# Side-chain replacements in a nanobody against aspartate 1-decarboxylase

The target was aspartate 1-decarboxylase from Planctomycetota.

Target sequence: MHLRLLKSKLHKATVTETVLDYHGSVTIDEDLMEAVGLLASEVVTIANLSTGQRAETYVIRGQRGSGIIGLNGAVARLAEPGDRIIVFSYAFLTPDEVASHQPRVAILDEHNAVVERWEEPSVS

Starting nanobody, numbered sequentially rather than by an antibody scheme: QVQLQESGGGLVQAGGSLRLSCAASGNTSSINFMGWYRQAPGKEREFVAGIAKTWINYADSVKGRFTISRDNAKNTVYLQMNSLKPEDTAVYYCAAHDIAEPKNYWGQGTQVTVSS

Computed backbone of the complex, before any changes:
């Protein structure tokens, strides 16, 4: 049996750019990827806090430290620059892995700086 | 391929100003971000300022003192550095992100030295 648990989350990320004429992806500042354990090519869900709309896409690396969060291709229609979004992914875990699992979450400010992070265990 | 050429570095007294320029040449049609980074001796390279189509961001240490701008006709970004401090002494690097490859490009760097 495998359970689907939160792995990584960037909460309240500000969309910095949209590029319609490119392959569907999300460009994420590499420091932000490392803060929550996201990998290049990892599939993530994008949820727009203003509209409630969701889509899946994959991560590409952005310039480290820049604060860039770019929506590319069809997902660019989900948001405008300045919109706040959630970027998150899941892990598939066996029951034995759940006890040691700690999802990595970062809360961002309007400039995409990390203002809070935590690793909340799935069990106490 | 994209080439980045920085200019405008030099020696300046504390409280002074400098303006850095970074000209991009080559196949620049897919560049979606340009910015400035700096590296002091013995330290890691750090972000200073960046500009995308409509997005501008600054490191906390330079907010209010540095201003990034862009001349799209010349494919050039500028960093206006005011109220310079000795801790701003570093090699300043221009960076660009090409979304089509995707790939990050770096210039060779320009030295900025702020004397007390």
């Amino acid at each position: 049996m495998h359970l689907r648990l939160l792995k990584s989350k960037l909460h309240k990320a500000t969309v910095t750019e949209t590029v319609l004429d490119y392959h569907g992806s999300v460009t994420i500042d590499e420091d932000l990827m490392e803060a929550v354990g996201l990998l290049a090519s990892e599939v993530v869900t994008i949820a727009n806090l203003s509209t409630g709309q969701r889509a899946e896409t994959y991560v590409i690396r952005g310039q480290r430290g820049s604060g860039i969060i770019g929506l590319n291709g069809a997902v660019a229609r989900l948001a405008e620059p300045g919109d706040r979004i959630i970027v998150f992914s899941y892990a598939f875990l066996t029951p034995d892995e759940v006890a040691s699992h700690q999802p990595r979450v970062a809360i961002l400010d309007e400039h995409n700086a990390v203002v809070e992070r935590w690793e909340e265990p799935s069990v106490s | 391929q994209v080439q980045l050429q920085e200019s405008g570095g030099g020696l300046v007294q504390a409280g002074g100003s400098l303006r850095l320029s970074c000209a991009a040449s080559g196949n620049t049609s897919s560049i979606n971000f340009m910015g400035w980074y700096r590296q002091a001796p013995g330290k890691e390279r750090e972000f200073v300022a960046g500009i995308a189509k409509t997005w501008i961001n600054y490191a906390d240490s330079v907010k209010g003192r540095f201003t990034i701008s862009r001349d799209n006709a010349k494919n050039t970004v500028y960093l206006q550095m005011n109220s310079l401090k000795p801790e701003d002494t570093a090699v300043y690097y221009c960076a660009a992100h090409d979304i089509a490859e995707p790939k990050n490009y770096w210039g060779q760097g320009t030295q900025v030295t702020v004397s007390s």

All structures and changes in binding were computed predictions, not measurements.

## 1. Ala95Leu and Ala96Thr

The CDR3 replacements Ala95Leu and Ala96Thr were together predicted to be damaging. In the starting nanobody, Ala95 grazed target Gln63 and the backbone of Ala96 hydrogen-bonded to it. Larger side chains may have crowded this glutamine, although the design could not be placed reliably on the target. The starting sequence remained the current lead.

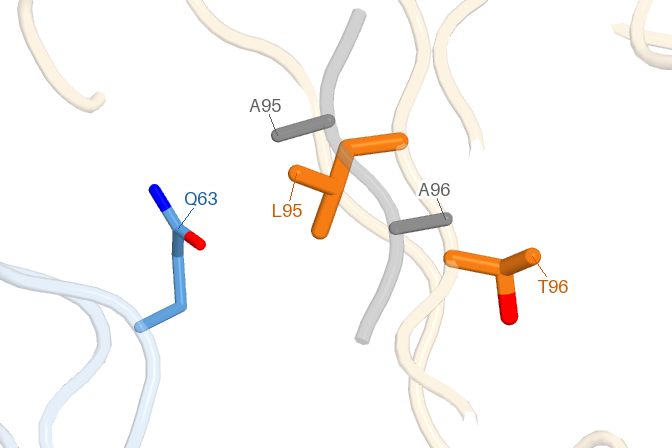
Ala95Leu and Ala96Thr beside target Gln63, with old side chains in gray, new ones in orange and target residues in blue. Throughout, dashed lines are the polar contacts of just the one model drawn; the discussion ignores those that don't recur across predictions.

## 2. Asn57Tyr

With Asn57Tyr in CDR2, the modelled interaction became much weaker. Asn57 had hydrogen-bonded to the backbone of target Ser66, a role that suits a short amide. No dependable binding geometry emerged for the tyrosine, whose ring was probably too large to preserve that close approach.

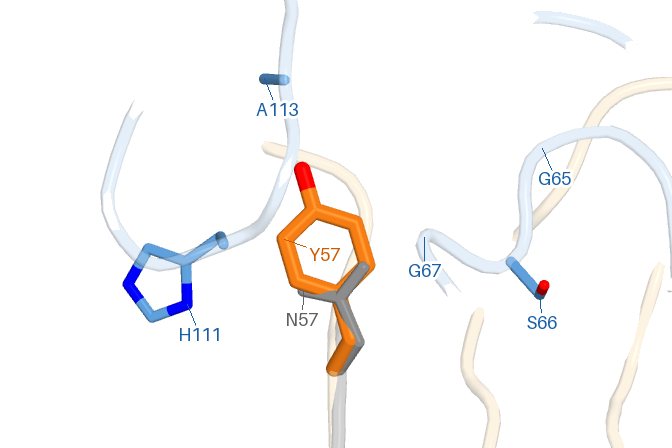
Asn57Tyr overlaid on the earlier pose, near target Gly65, Ser66, Gly67 and His111.

## 3. Trp55His

Trp55His, also in CDR2, was expected to give a weaker binder. The tryptophan had rested against target Thr14, Thr16 and His111. Histidine is aromatic but smaller and more polar, and presumably covered less of this surface, though its own contacts could not be established.

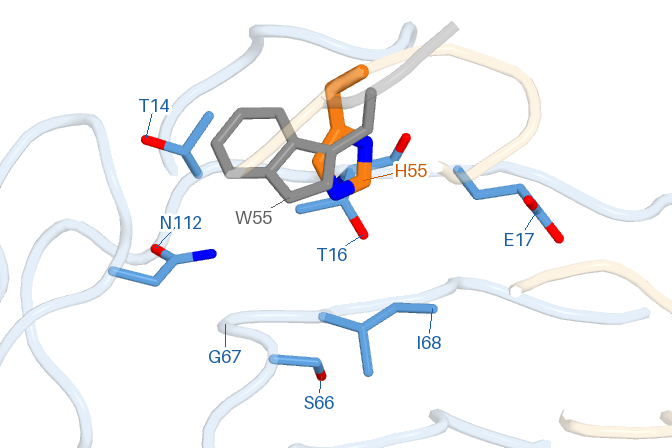
Trp55His superimposed on the earlier pose, with target Thr14, Thr16 and Gly67.

## 4. Thr54Asn and Trp55Ile

Combining Thr54Asn and Trp55Ile in CDR2 was predicted to be severely damaging. Thr54 had made only marginal contact with target Thr16 and Pro81, whereas Trp55 supplied broad packing. A branched isoleucine cannot reproduce a flat indole face, which may explain the loss, but the pose was uncertain and the replacements were not tested separately.

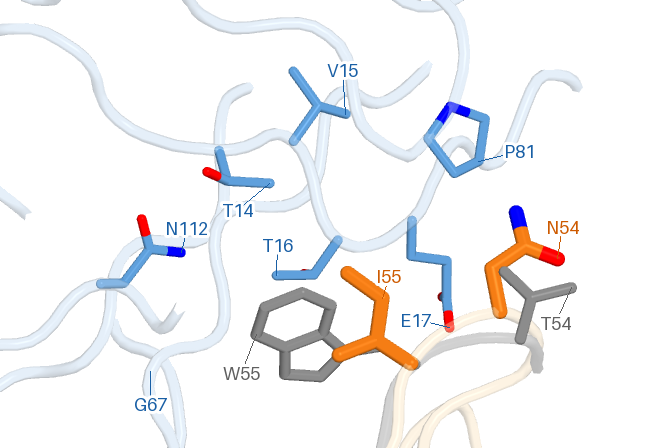
Thr54Asn and Trp55Ile laid onto the earlier pose, near target Thr14, Thr16 and Pro81.

## 5. Phe33Gln and Ala52Glu

A design with Phe33Gln in CDR1 and Ala52Glu in CDR2 was expected to be a much weaker binder. Phe33 had lain against target Gln63, Ser66 and Ile68, and Ala52 had just reached target Glu17. The model settled on no convincing complex. Loss of hydrophobic packing and repulsion between the neighbouring glutamates were both plausible causes.

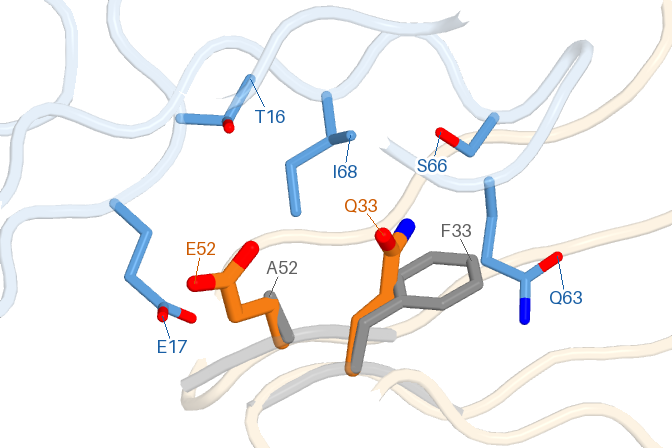
Phe33Gln and Ala52Glu overlaid on the earlier pose, with target Glu17, Gln63, Ser66 and Ile68.

## 6. Ile99Glu and Asn104Gln

Ile99Glu and Asn104Gln in CDR3 greatly weakened the modelled interaction. Ile99 had nestled against target Val19, Tyr22 and Asn72, while Asn104 had hydrogen-bonded to target Gln63. Burying a carboxylate on a partly hydrophobic patch could be costly, and a longer amide might misalign the hydrogen bond, but no reliable structure was available to check either idea.

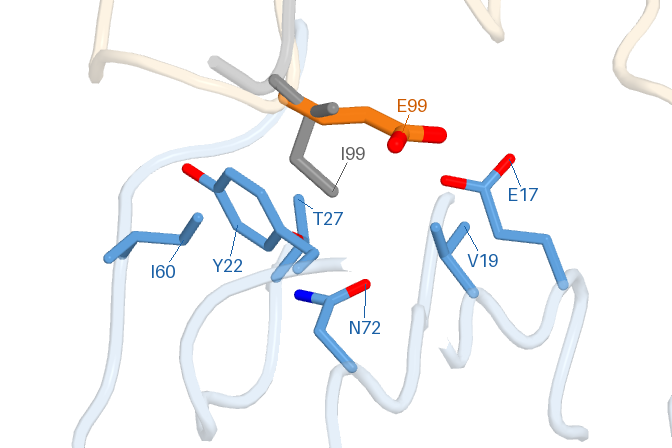
Ile99Glu among target Glu17, Val19, Tyr22, Ile60 and Asn72.

## 7. Asn57Phe

The CDR2 replacement Asn57Phe was predicted to be strongly damaging and left the nanobody's placement unresolved. A phenyl ring cannot replace the hydrogen bond from Asn57 to the backbone of target Ser66. Since tyrosine had fared similarly despite its hydroxyl, the site appeared to need compactness as well as polarity.

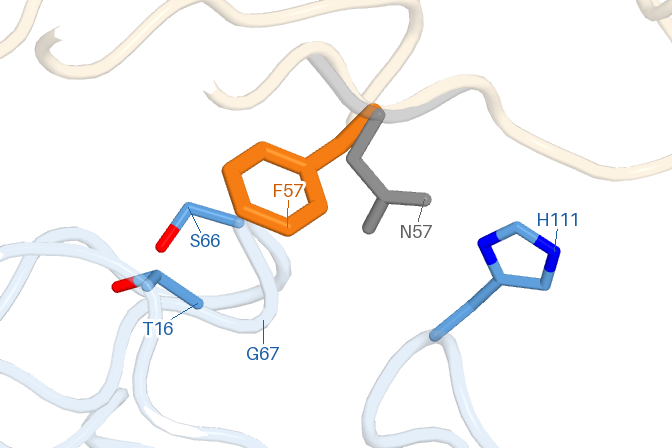
Asn57Phe superimposed on the earlier pose, beside target Ser66, Gly67 and His111.

## 8. Trp55Leu and Tyr105Trp

When Trp55Leu in CDR2 was paired with Tyr105Trp in CDR3, the modelled interaction became far weaker. Tyr105 had only brushed target Gln63, and neither new side chain could be located with confidence. Leucine may have been too small to span target Thr14, Thr16 and His111, although the added bulk at binder position 105 could also have contributed.

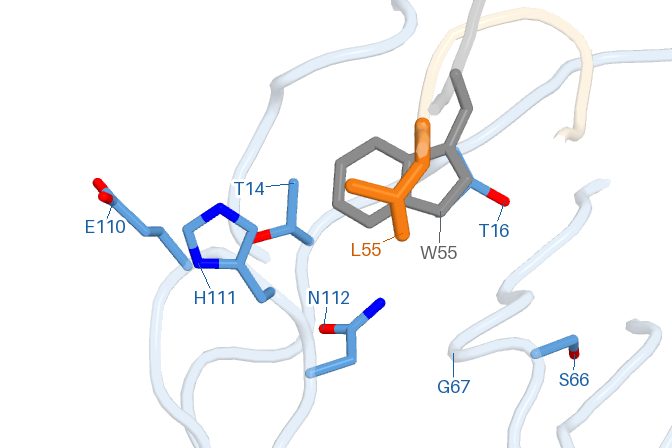
Trp55Leu with target Thr14, Thr16, Glu110 and His111.

## 9. Ala96Ile, Ala100Asn and Asn104Ile

The CDR3 replacements Ala96Ile, Ala100Asn and Asn104Ile gave what was expected to be a far weaker binder. The Ala96 backbone and Asn104 had both hydrogen-bonded to target Gln63, while Ala100 lightly touched target Tyr22. Branched hydrocarbons may have crowded Gln63 and deprived it of a polar partner, but the new arrangement was too uncertain to interpret. The starting nanobody was still the current lead.

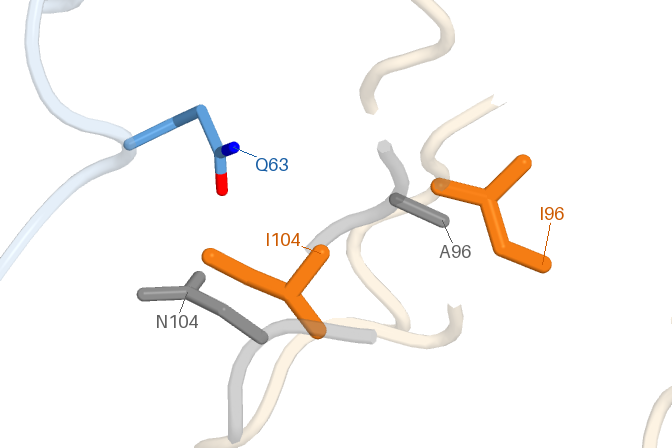
Ala96Ile and Asn104Ile around target Gln63.

## 10. Ala95Ser, Lys103Tyr and Asn104Asp

Introducing Ala95Ser, Lys103Tyr and Asn104Asp into CDR3 was predicted to be advantageous. Ser95 hydrogen-bonded to target Gln63, which alanine had scarcely reached. Asp104 stayed against Gln63 without the hydrogen bond made by asparagine, and neither residue at binder position 103 engaged the target consistently.

Nearby, binder His97 gained packing on Gln63, Ala96 lost its backbone bond to it, and Ile99 took over from Pro102 against target Ile60. Serine plausibly helped by offering a polar partner with little extra bulk, though its effect was not isolated. This design became the current lead.

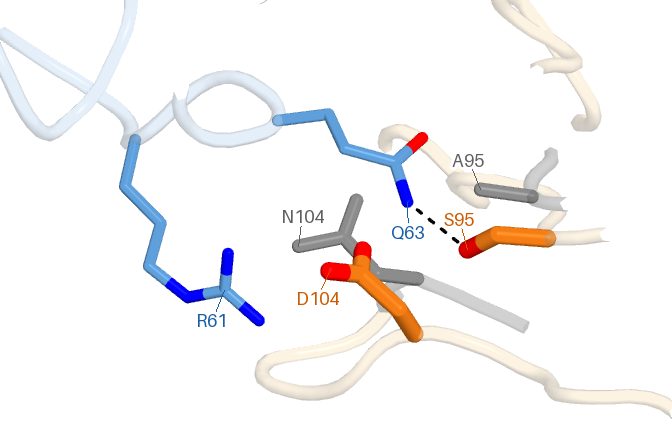
Ala95Ser and Asn104Asp near target Arg61 and Gln63.

## 11. Phe33Leu

With Phe33Leu in CDR1, the modelled interaction grew stronger. Leucine retained packing on target Ile68 but gave up the ring's contacts with Gln63 and Ser66. Binder His97 now reached target Thr27 and Gly62, and Ala96 regained its backbone bond to Gln63. Against this, binder Trp55 lost a hydrogen bond to the Ser66 backbone, and Ile99 left target Ile60.

The smaller hydrophobic side chain may have allowed CDR3 to settle more favourably. Leu33 was carried forward.

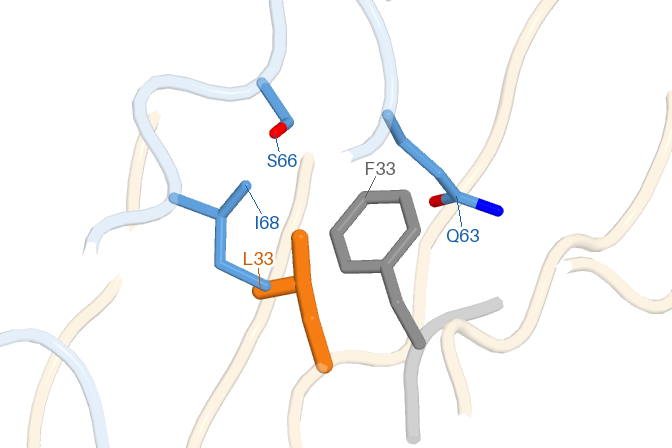
Phe33Leu beside target Gln63, Ser66 and Ile68.

## 12. Ile99Val and Tyr103Ala

The design carrying Ile99Val and Tyr103Ala in CDR3 was expected to be a stronger binder. Valine preserved the packing on target Val19, Tyr22 and Asn72, and its backbone formed a hydrogen bond to Tyr22. Tyr103 had by then come to rest on target Ile60, whereas alanine made no persistent contact. Trimming either side chain might have eased the loop's fit, and both replacements entered the current lead.

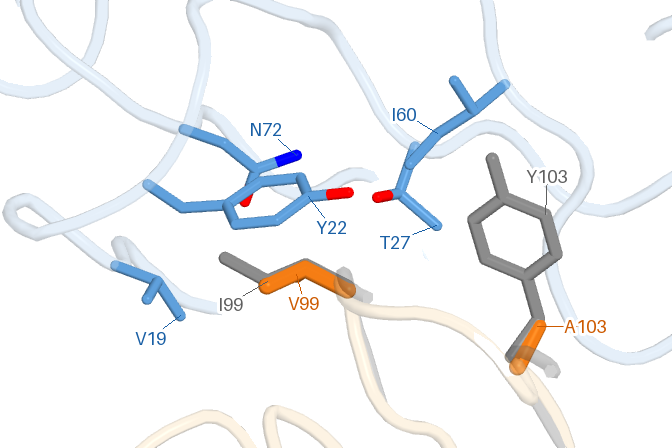
Ile99Val and Tyr103Ala with target Val19, Tyr22, Ile60 and Asn72.

## 13. Leu33Phe and Ala100Pro

Leu33Phe in CDR1 together with Ala100Pro in CDR3 was predicted to be highly damaging. Phenylalanine recovered its contacts with target Gln63 and Ser66, and proline reached target Asn72 as well as Tyr22. Binder Tyr37, Thr54 and Trp55 also gained hydrogen bonds. However, packing was lost between binder Tyr37, His97 and Val99 and target Gln63, Ile68 and Val19, respectively.

The new contacts may have come at the expense of overall fit. This agreed with the earlier preference for leucine, although proline's rigid backbone could have added to the penalty. Neither replacement was kept.

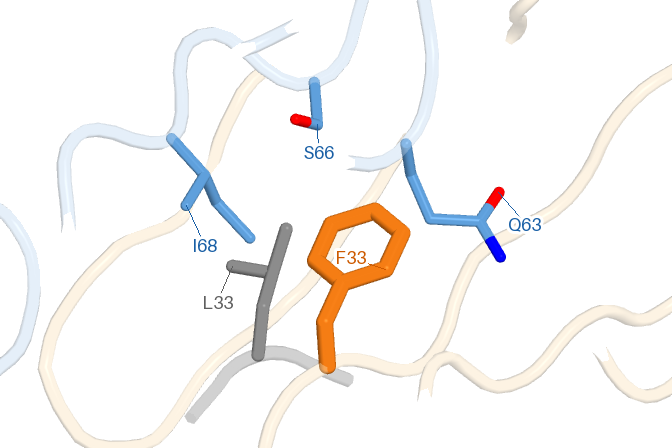
Leu33Phe against target Gln63, Ser66 and Ile68.

## 14. His97Tyr and Pro102Ala

After His97Tyr and Pro102Ala in CDR3, the modelled interaction was much weaker. Tyrosine kept histidine's packing on target Thr27, Gly62 and Gln63 and hydrogen-bonded to the Arg61 backbone, but lost Ile68. Ala102 skimmed target Ile60 and Arg61, whereas proline had made no lasting contact.

Elsewhere, binder Trp55 left target His111, Val99 left target Asn72, and Ala96 lost its bond to target Gln63. The larger ring, a more flexible loop, or both may have shifted the nanobody. The current lead was retained.

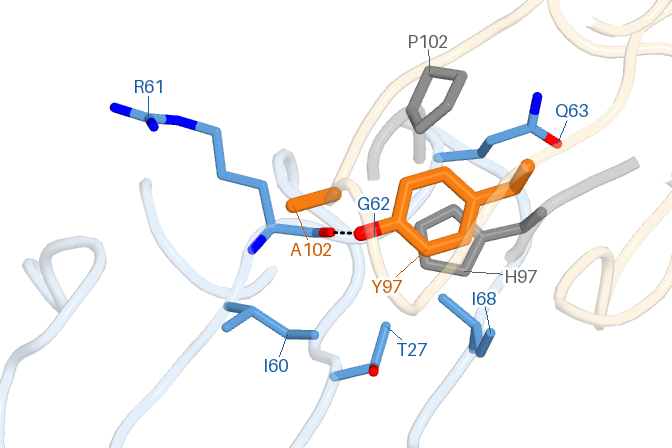
His97Tyr and Pro102Ala near target Thr27, Ile60, Arg61, Gln63 and Ile68.

## 15. Asn32Gln and Asp104Asn

Asn32Gln in CDR1, combined with the reversion Asp104Asn in CDR3, was predicted to be advantageous. Asn32 had packed only against target Glu17. Glutamine, one methylene longer, also reached target Val19, Thr27 and Ile68 and hydrogen-bonded to Thr27 and Asn72. Both aspartate and asparagine at binder position 104 bonded to target Gln63 in this comparison.

The gain came despite the loss of backbone hydrogen bonds from binder Lys53, Ala96 and Val99. Glutamine's reach offered one explanation, but removing a negative charge might also have mattered. The design became the current lead.

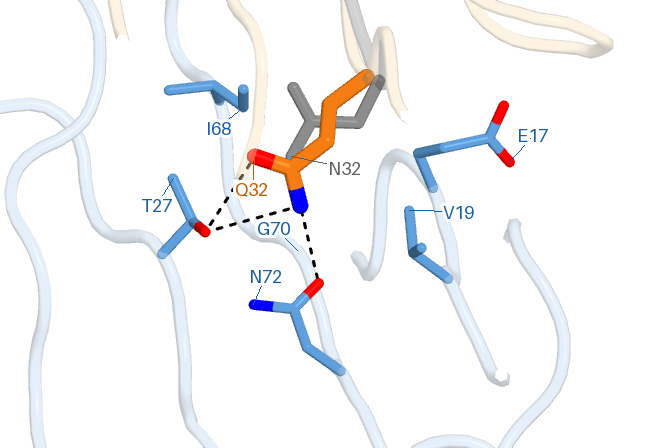
Asn32Gln among target Glu17, Val19, Thr27, Ile68 and Asn72.

## 16. Trp55His

In this altered background, the CDR2 replacement Trp55His was expected to give a much weaker binder. Tryptophan had covered target Thr16, Gly67 and His111 and hydrogen-bonded to the Glu110 backbone. Histidine lost Gly67 and bonded to the His111 backbone instead. Binder Lys53 and Val99 recovered their backbone bonds, and Asn104 packed on target Gln63, but these gains apparently could not offset the missing indole. Trp55 was kept.

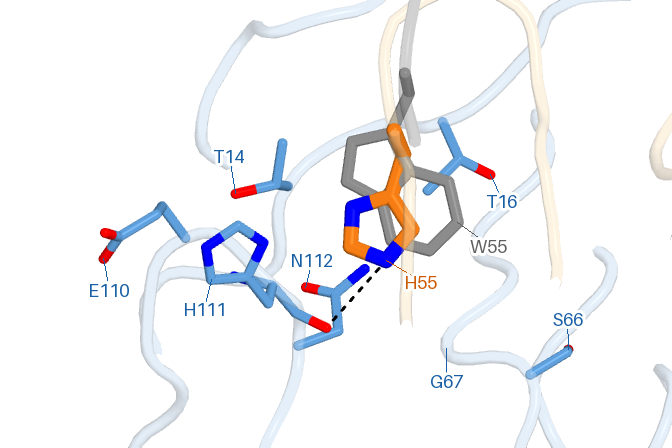
Trp55His with target Thr16, Gly67, Glu110 and His111.

## 17. Thr54Met and His97Ser

Thr54Met in CDR2 and His97Ser in CDR3 together weakened the modelled interaction. Methionine, like threonine, hardly touched target Pro81. His97 had bonded to the backbone of target Arg61 and lain against Gly62, Gln63 and Ile68, of which serine retained only Gln63. Binder Ala100 also lost its packing on target Tyr22. Serine probably left the site underfilled, though the methionine could not be excluded as a cause.

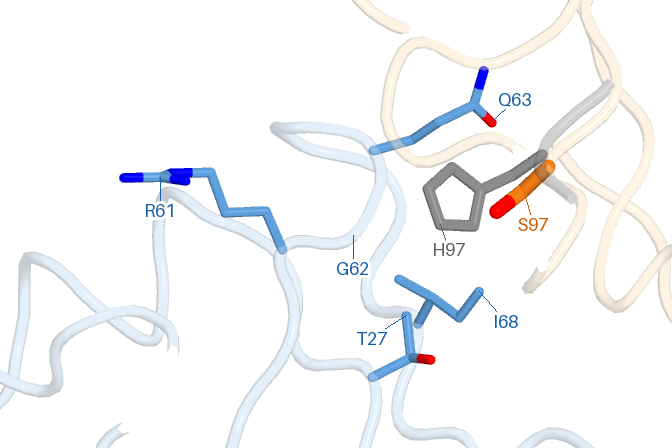
His97Ser beside target Arg61, Gly62, Gln63 and Ile68.

## The resulting nanobody and the preferences of the target

Design 15 was the best overall. It differed from the start by Asn32Gln, Phe33Leu, Ala95Ser, Ile99Val and Lys103Ala, had a confidently modelled interface, and was expected to be a far stronger binder than the starting nanobody.

Final sequence: QVQLQESGGGLVQAGGSLRLSCAASGNTSSIQLMGWYRQAPGKEREFVAGIAKTWINYADSVKGRFTISRDNAKNTVYLQMNSLKPEDTAVYYCSAHDVAEPANYWGQGTQVTVSS

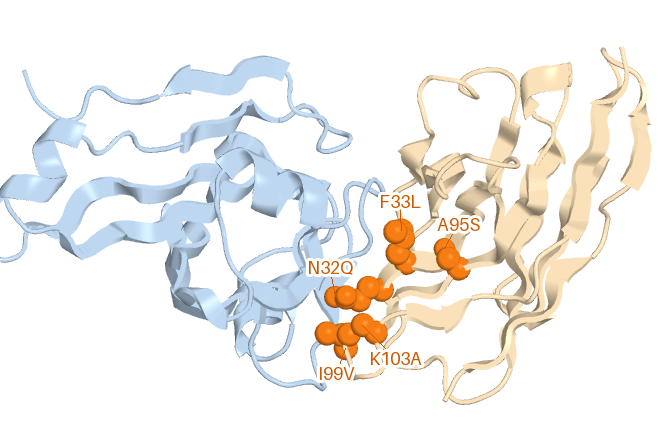
The final complex, with the target in pale blue, the nanobody in pale orange and side chains that differ from the start as orange spheres.

The predictions favoured compact polar partners around target Gln63, supplied by binder Ser95 and Asn104, with His97 filling the adjoining space. In CDR1, they favoured a glutamine at position 32 long enough to reach target Thr27 and Asn72, and a medium-sized hydrophobic leucine at position 33 against target Ile68. Small nonpolar residues at binder positions 99 and 100 suited the patch around target Tyr22. Among these preferences, only that for Leu33 was isolated by a single replacement.

In CDR2, the predictions consistently favoured the broad indole of Trp55 and the short amide of Asn57, both hydrogen-bonded to the target backbone. Framework Tyr37 and Phe47 completed the interface along target Gln63 to Ser66 but were never varied.

The models argued against smaller residues at binder position 55 and aromatic rings at position 57. Less directly, combined replacements counted against added bulk at positions 95 and 96, tyrosine or serine at 97, and glutamate at 52 or 99. Overall, predicted binding seemed to depend more on matching side-chain size and polarity to each site than on accumulating hydrogen bonds.